# Side-chain substitutions in a nanobody against SepF

The target was cell division protein SepF from Methanobrevibacter.

Target sequence: MSFIDTLKRSLGFDEETREPVTSEYADDILENDFYIAPEQPFYEIILIRPRTVDDMDYVFDQIVEENNPVIVDLAFLENEGPDPFQMAGEKIKILRKEYKAEAISLCKGPDKNMIILTPPRIKIIKKE

Starting nanobody, numbered sequentially along the chain: EVQLVESGGGLVQAGGSLRLSCVASGITFGDGPNAWYRQPPGNERDWVATIYKTKPSSADSVKGRFTVSRDNAKNTLYLQMNSLEPEDTATYYCWDYKKRIWGQGTLVTVSS

Computed backbone of the complex, before any changes:
């Protein structure tokens, strides 16, 4: 069970707290001008600053299991020392080589080192 | 004390099938990705397939013929090899990325 799933349960986002969509005020909602296109998914771009190498497992989950792009700020791990930074780099290498993810550096500064990782179906286009 | 032990290798005719197993002891599969590599005679180790949770990925040379899976309850990694070709002849190794350990290997020989 992921940390995100645990947090959702703690905040009361389980099935038993939801009202049926067919309630009387659900009809009022349907009479509004709002229309959601049924075939358009919501895409998430995840931003995370890992504090431990194990926090990179969440990045791996997002790329491999959820197919979400992830912006990863490696500055904290880089400041922890060369070993945590190298281990994070190795996980990114698995994603790139074995799971066909793309990775591009977005910015690097004294207190940030941000890359974007995308799953195979999302191409990164750099406009020069 | 920490070991990965492969089994299931052997001699098979081209077109045949084998299933390899890798049983872990001293570590628990499920914390990260696990992989199969192979080393053909006289060559370097080549990546074959990796599984992370429910998502397998495999090298182009074996895609559609080999399937990697993992049973965390049995602490075992599997490689189902179908439509075997003589080029698949190699020693097959189990690999754990988190602990960076290899198994001892199991030999697969595919005859024409």
């Amino acid at each position: 069970m992921s940390f995100i799933d645990t947090l959702k349960r703690s905040l009361g986002f389980d099935e038993e707290t939801r009202e049926p969509v067919t309630s009387e005020y659900a009809d009022d909602i349907l009479e509004n001008d709002f229309y959601i296109a049924p075939e358009q998914p919501f895409y998430e771009i995840i931003l995370i600053r890992p504090r431990t190498v194990d926090d990179m497992d969440y990045v791996f989950d997002q790329i491999v299991e959820e197919n979400n792009p992830v912006i990863v700020d490696l500055a904290f791990l880089e400041n922890e020392g060369p070993d945590p930074f190298q281990m994070a780099g190795e996980k990114i290498k698995i994603l790139r080589k074995e799971y066909k993810a793309e990775a591009i550096s977005l910015c690097k500064g004294p207190d940030k080192n941000m890359i974007i990782l995308t799953p195979p179906r999302i191409k990164i286009i750099k406009k020069e | 004390e920490v070991q990965l032990v492969e089994s299931g290798g052997g001699l098979v005719q081209a077109g045949g099938s084998l299933r390899l197993s890798c049983v872990a002891s001293g570590i628990t599969f499920g914390d990260g990705p696990n992989a199969w590599y192979r080393q053909p005679p006289g060559n370097e180790r080549d990546w074959v397939a990796t599984i992370y949770k429910t998502k397998p990925s495999s090298a182009d040379s074996v895609k559609g013929r080999f399937t990697v899976s993992r049973d965390n309850a049995k602490n075992t990694l599997y490689l189902q090899m179908n439509s075997l070709e003589p080029e698949d002849t190699a020693t097959y190794y189990c690999w754990d990325y988190k602990k960076r350990i290899w198994g001892q290997g199991t030999l697969v020989t595919v005859s024409s």

All structures and outcomes described here came from computation, and none was measured experimentally.

## Step 1: S57T

The binder's S57, in CDR2, hydrogen-bonded to the backbone of target E98 and lay against target Y99. From what the model said, S57T likely enhanced binding, and the variant became the incumbent. Threonine kept both interactions and added packing against E98, probably through its extra methyl group.

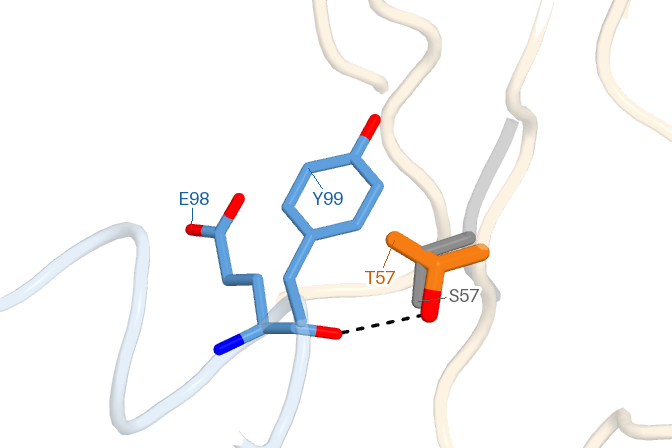
S57T beside target E98 and Y99, with the old side chain gray, the new one orange and target residues blue. These views use one predicted model apiece and draw its polar contacts as dashes; the text goes by what most predictions agree on, which may be fewer bonds.

## Step 2: K98D

In the incumbent, CDR3 residue K98 had no consistent partner on the target. With K98D installed, the nanobody was predicted to be an equivalent binder, so the incumbent stayed. Aspartate formed a salt bridge with target K91, but binder T54 and K55 lost their polar links to target E65, perhaps cancelling the gain.

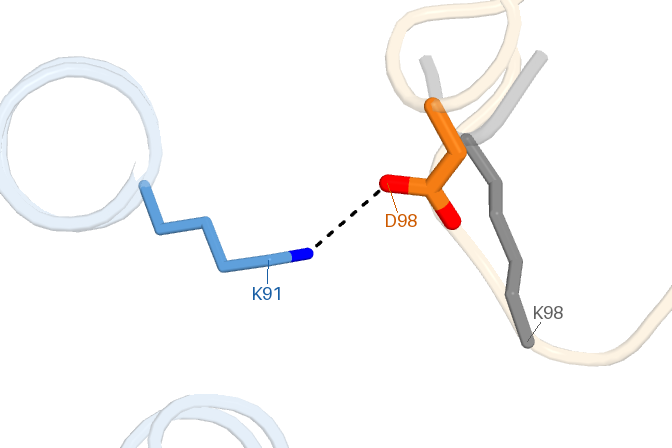
K98D near target K91.

## Step 3: Y52Q/Y97K

Binder Y52, in CDR2, rested against target F60, D61, V64, E65 and Y99, with a backbone hydrogen bond to Y99. Binder Y97, in CDR3, contacted target I94 and hydrogen-bonded to target E98. Y52Q/Y97K probably made a far worse binder and was discarded. No reliable complex emerged. Losing two aromatic rings plausibly removed much of the packing, though neither substitution could be blamed individually.

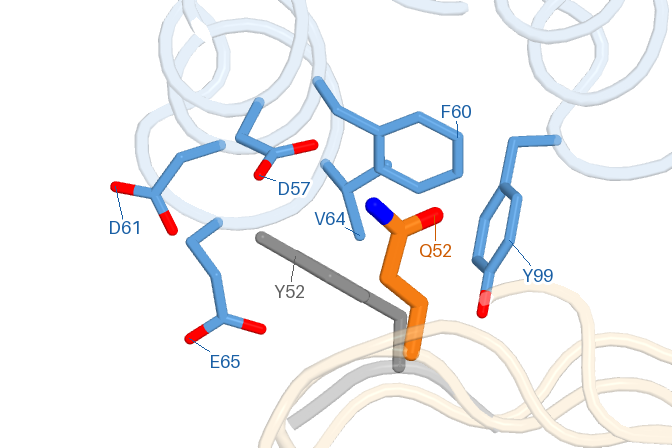
Y52Q, overlaid on the earlier pose, with target F60, D61, V64 and Y99.

## Step 4: R100N

The binder's R100, in CDR3, formed a salt bridge with target E90. According to the model, R100N likely diminished binding greatly, and arginine was retained. The variant could not be placed on the target with confidence. Short, neutral asparagine presumably lacked both the reach and the charge to engage the glutamate.

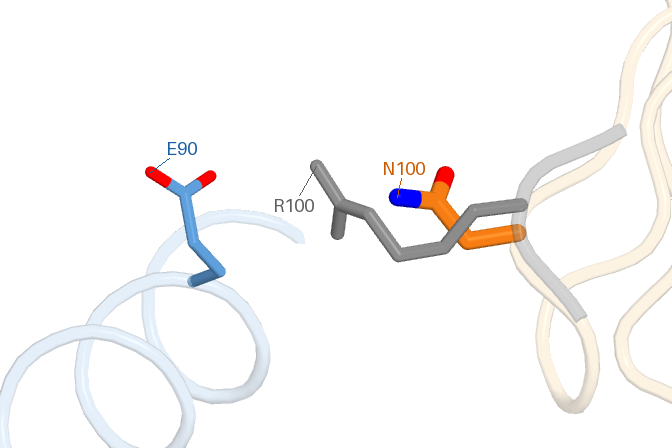
R100N near target E90.

## Step 5: Y97F

Binder Y97 lay against target I94 and E98 and hydrogen-bonded to the latter. With Y97F installed, the nanobody was expected to be a far inferior binder, so the incumbent stood. Phenylalanine still touched I94 but lost E98, and the salt bridge between binder K55 and target E65 also disappeared. Since only a hydroxyl had been removed, its bond to E98 appeared to be important.

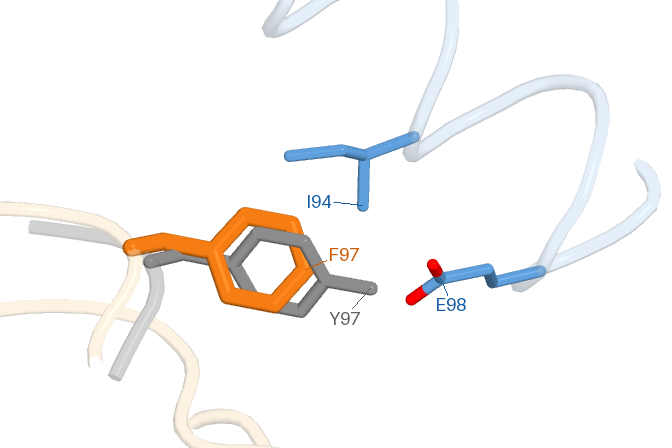
Y97F with target I94 and E98.

## Step 6: I51F

Binder I51, in CDR2, only grazed target Y99. The predicted verdict on I51F was a far worse binder, and it was dropped. No dependable binding mode was found. So marginal a contact did not explain this, although the larger ring may have disturbed the nanobody's own packing.

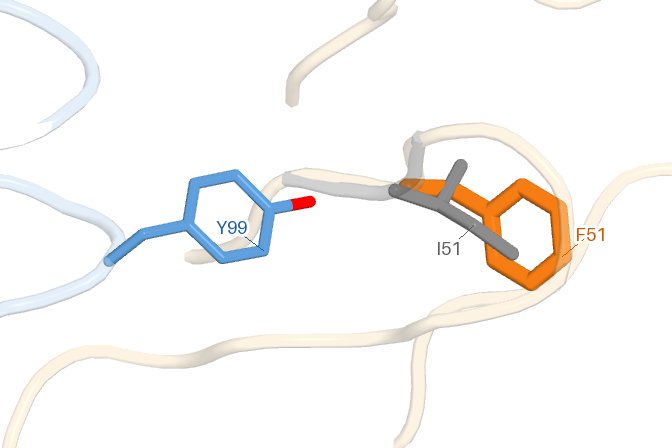
I51F, overlaid on the earlier pose, near target Y99.

## Step 7: Y52F

The binder's Y52 covered the target patch around F60, D61, V64 and Y99. From what the model said, Y52F likely weakened binding severely, and tyrosine stayed. The complex became uncertain even though the ring was preserved. The hydroxyl, which had probably supplied the starting design's hydrogen bond to target D61, may have helped locate the ring beside the acidic residues.

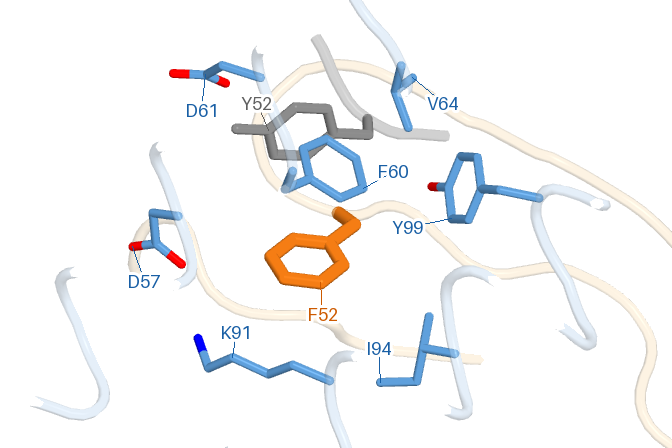
Y52F among target D57, F60, D61, V64 and Y99.

## Step 8: N34L

Binder N34, in CDR1, made no lasting contact with the target. With N34L installed, the nanobody was predicted to be a superior binder and became the incumbent. Leucine made no such contact either. Elsewhere, binder K98 gained a salt bridge with target D57, while binder T54 and K55 gave up their polar links to target E65, against which K55 now packed. The benefit was presumably indirect, perhaps from better support for the binding loops.

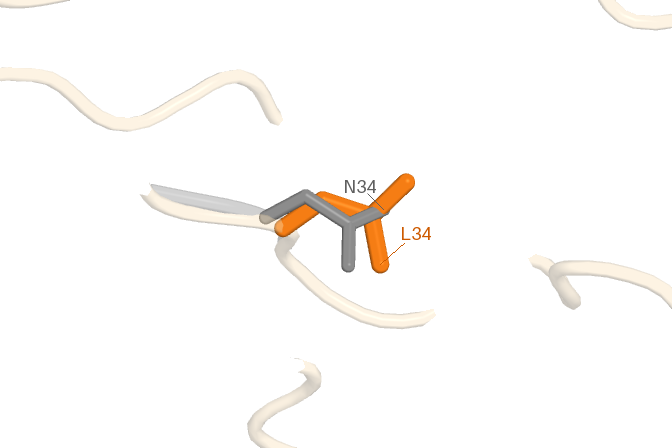
N34L, with no target residue close enough to be drawn.

## Step 9: R100F

Binder R100 still paired with target E90. The model marked R100F as probably a worse binder, so it was not kept. Phenylalanine settled against target M87, but this hydrophobic contact apparently did not repay the lost salt bridge.

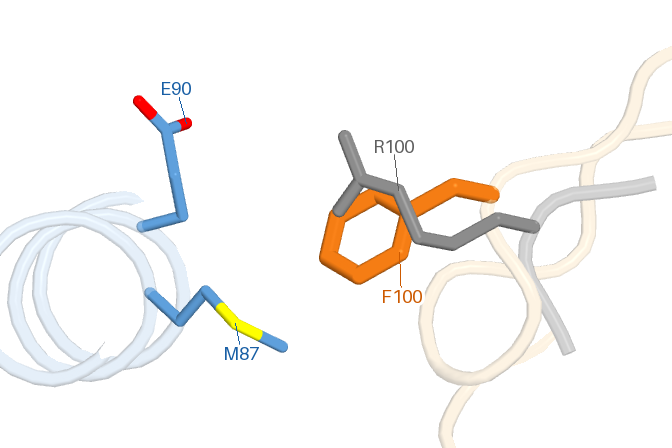
R100F with target M87 and E90.

## Step 10: Y52W

Binder Y52 now hydrogen-bonded to target D61 as well as packing around target F60, V64 and Y99. By the model's account, Y52W likely diminished binding, and the incumbent remained. Tryptophan kept the backbone bond to Y99, hydrogen-bonded to target D57 and contacted target F60, K91, I94, L95 and Y99. Binder P33 moved from F60 to I94, and binder T50 lost Y99. The contacts did not clearly explain the decline, though binder K98 also relied on D57 and may have competed for it.

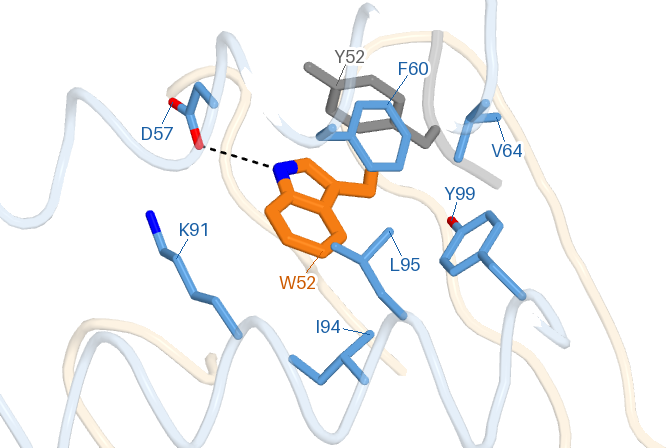
Y52W with target D57, F60, K91, I94, L95 and Y99.

## Step 11: R100K

The binder's R100 reached the carboxylate of target E90. With R100K in place, the nanobody was expected to bind about equally well, and arginine stayed. Lysine reproduced the salt bridge, suggesting that a long, positive side chain mattered more than arginine's particular shape.

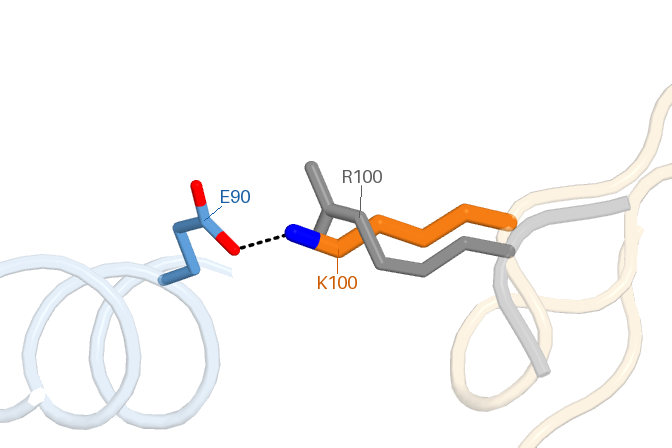
R100K beside target E90.

## Step 12: T57L

Binder T57 sat against target E98 and Y99 and hydrogen-bonded to the E98 backbone. T57L was probably a far worse binder in the prediction, and threonine was retained. The model found no convincing arrangement of the two proteins. Leucine lacked the hydroxyl shared by serine and threonine and may also have been too bulky.

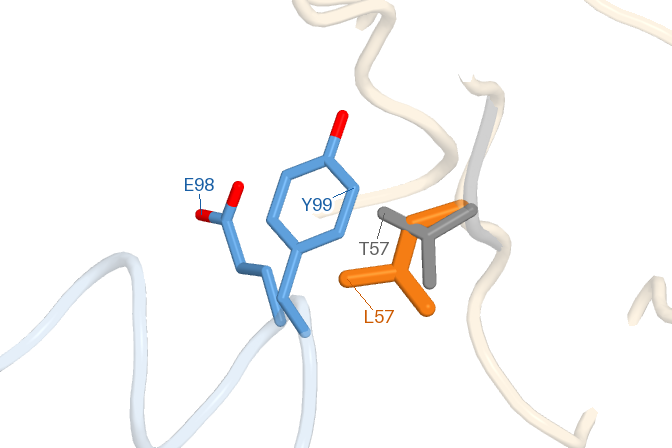
T57L, overlaid on the earlier pose, with target E98 and Y99.

## Step 13: I51V/Y97R

Binder I51 brushed target Y99, while binder Y97 contacted target I94 and hydrogen-bonded to target E98. From what the model said, I51V/Y97R likely reduced binding sharply, and the pair was rejected. No trustworthy complex resulted. Arginine could in principle have paired with E98, but may have been a poor replacement for the ring. The two effects could not be separated.

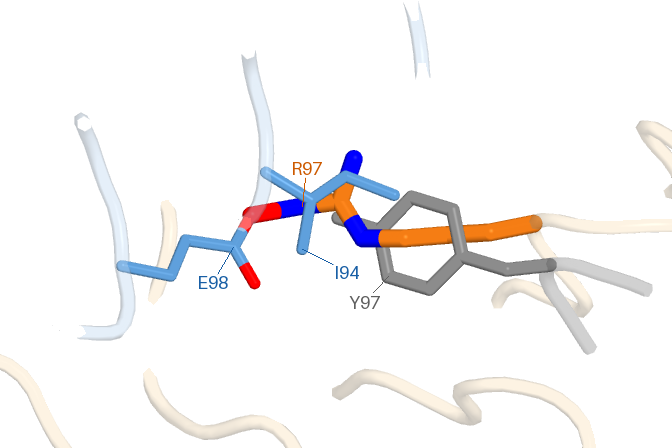
Y97R near target I94 and E98.

## Step 14: Y52W/K98D

Binder Y52 lay on the target patch around F60 and hydrogen-bonded to target D61, while binder K98 formed a salt bridge with target D57. With Y52W/K98D installed, the nanobody was predicted to be a superior binder and became the incumbent.

The pose shifted. W52 hydrogen-bonded to D57 and packed against target F60, K91, I94, L95 and Y99, while binder D98 paired with K91. Binder P33 again moved to I94, and binder K53 gained packing on F60 and D61. Y52W alone had been predicted to hurt this same incumbent, and K98D had looked neutral in an earlier one, so the two seemed to cooperate. Reversing the charge may have freed D57 for tryptophan while securing K91 beside the ring.

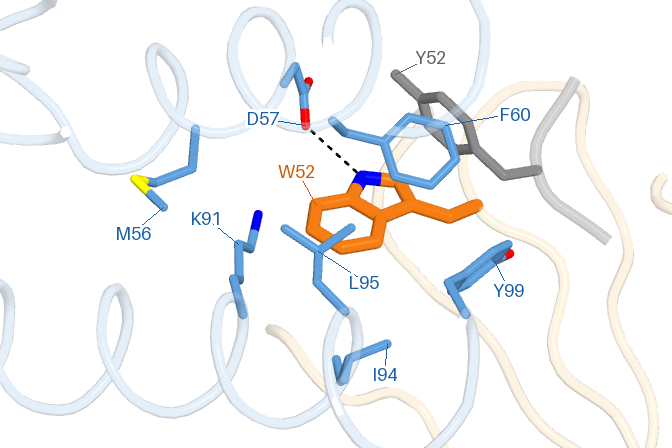
Y52W with target D57, F60, K91, I94, L95 and Y99.

## Step 15: D98E

Binder D98 held a salt bridge with target K91. The model rated D98E as probably a neutral change, so aspartate stayed. Glutamate kept the bridge and added packing against K91, but it approached the like-charged target D54, and binder R100 lost the salt bridge it now made with target D83. These effects may have balanced out.

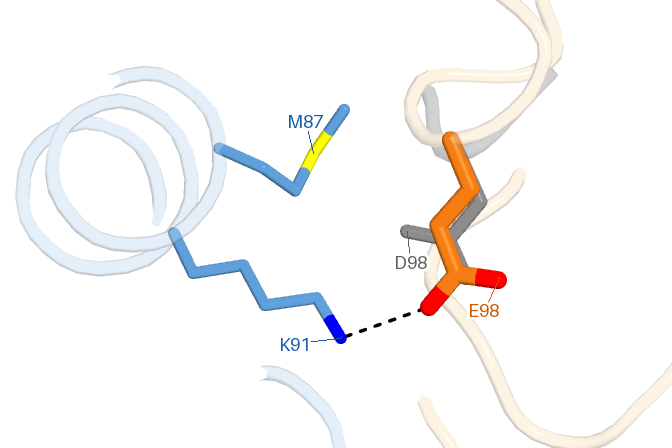
D98E with target M87 and K91.

## Step 16: D98N

The carboxylate of binder D98 faced the positive charge of target K91. According to the model, D98N likely diminished binding, and it was set aside. Asparagine made only a hydrogen bond to K91. Because the two side chains are similar in size, the missing charge was the likely cause.

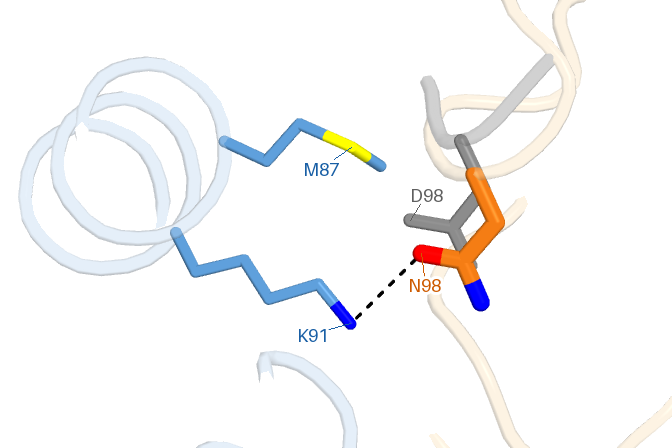
D98N near target M87 and K91.

## Step 17: I51G/Y97V

Binder I51 made only glancing contact with target Y99. Binder Y97 lay against target E90 and I94 and hydrogen-bonded to target E98. With I51G/Y97V installed, the nanobody was expected to be a far inferior binder, and the incumbent held. The binder moved, leaving G51 without a steady partner and V97 just brushing target M87. Losing tyrosine's ring and hydroxyl plausibly contributed, but glycine may also have loosened CDR2.

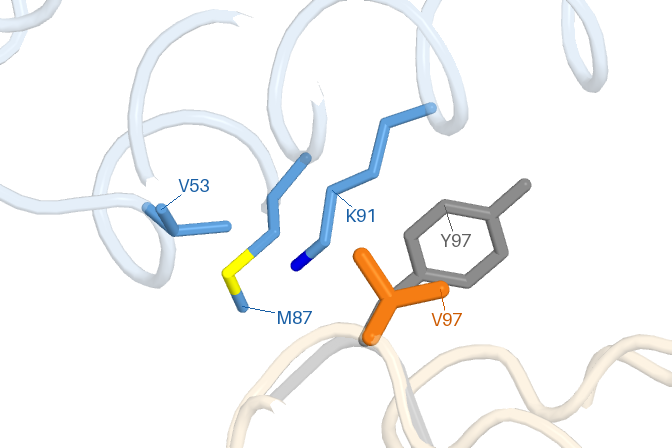
Y97V with target V53, M87 and K91, the old binder overlaid on the new pose.

## Step 18: K55V

Binder K55, in CDR2, rested against target F60, V64 and E65 and made a backbone hydrogen bond to target Y99. The prediction for K55V was probably a neutral change, and lysine stayed. Valine preserved these interactions and added packing on Y99, while binder P33 picked up target K91. In this pose, the position seemed to contribute through its backbone and aliphatic surface, with little need for charge.

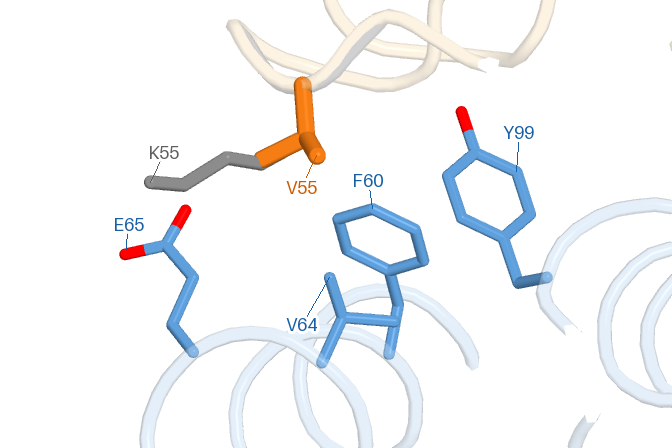
K55V with target F60, V64, E65 and Y99.

## Step 19: D98L

Binder D98 was paired electrostatically with target K91. From what the model said, D98L likely weakened binding, so aspartate was kept. Leucine lay against K91 without a salt bridge, again suggesting that contact alone could not replace the negative charge.

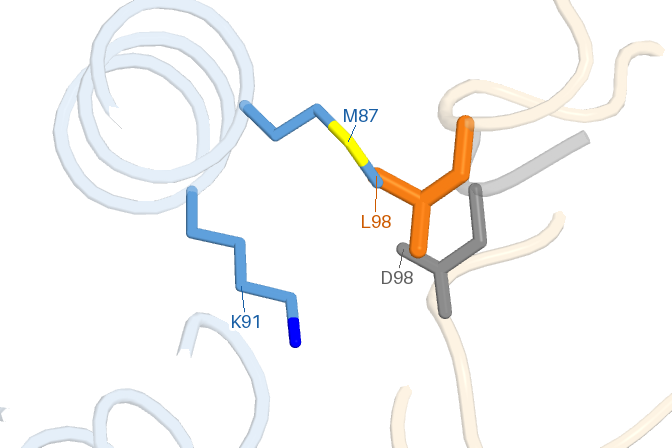
D98L beside target M87 and K91.

## The best design and what the target favors

The best design carried N34L/Y52W/S57T/K98D. It had a confidently modelled interface and was predicted to bind far better than the starting nanobody.

Final sequence: EVQLVESGGGLVQAGGSLRLSCVASGITFGDGPLAWYRQPPGNERDWVATIWKTKPTSADSVKGRFTVSRDNAKNTLYLQMNSLEPEDTATYYCWDYDKRIWGQGTLVTVSS

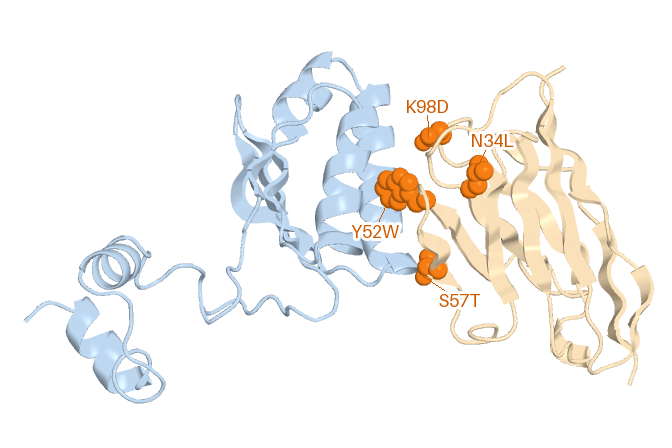
The final complex, with the target pale blue, the binder pale orange and side chains differing from the start as orange spheres.

The predictions favored covering the target's helical patch of F60, I94, L95 and Y99 with an aromatic residue able to donate a hydrogen bond at binder position 52. Tryptophan was preferred when position 98 was acidic and could pair with target K91. Alongside tryptophan, aspartate and glutamate served about equally, while neutral replacements fell short.

Target E98 was a polar hub, hydrogen-bonded by binder W47, T50, Y97 and, through its backbone, T57. The predictions favored tyrosine at binder position 97 and a small hydroxyl-bearing residue, preferably threonine, at 57. Position 100 called for a long, positive side chain near target E90 and D83. Leucine at 34 helped without steadily touching the target, and position 55 accepted lysine or valine.

The predictions argued against phenylalanine at binder positions 52 and 97, leucine at 57 and an uncharged residue at 100. They also favored leaving binder I51 alone, although only its replacement by phenylalanine was tested in isolation.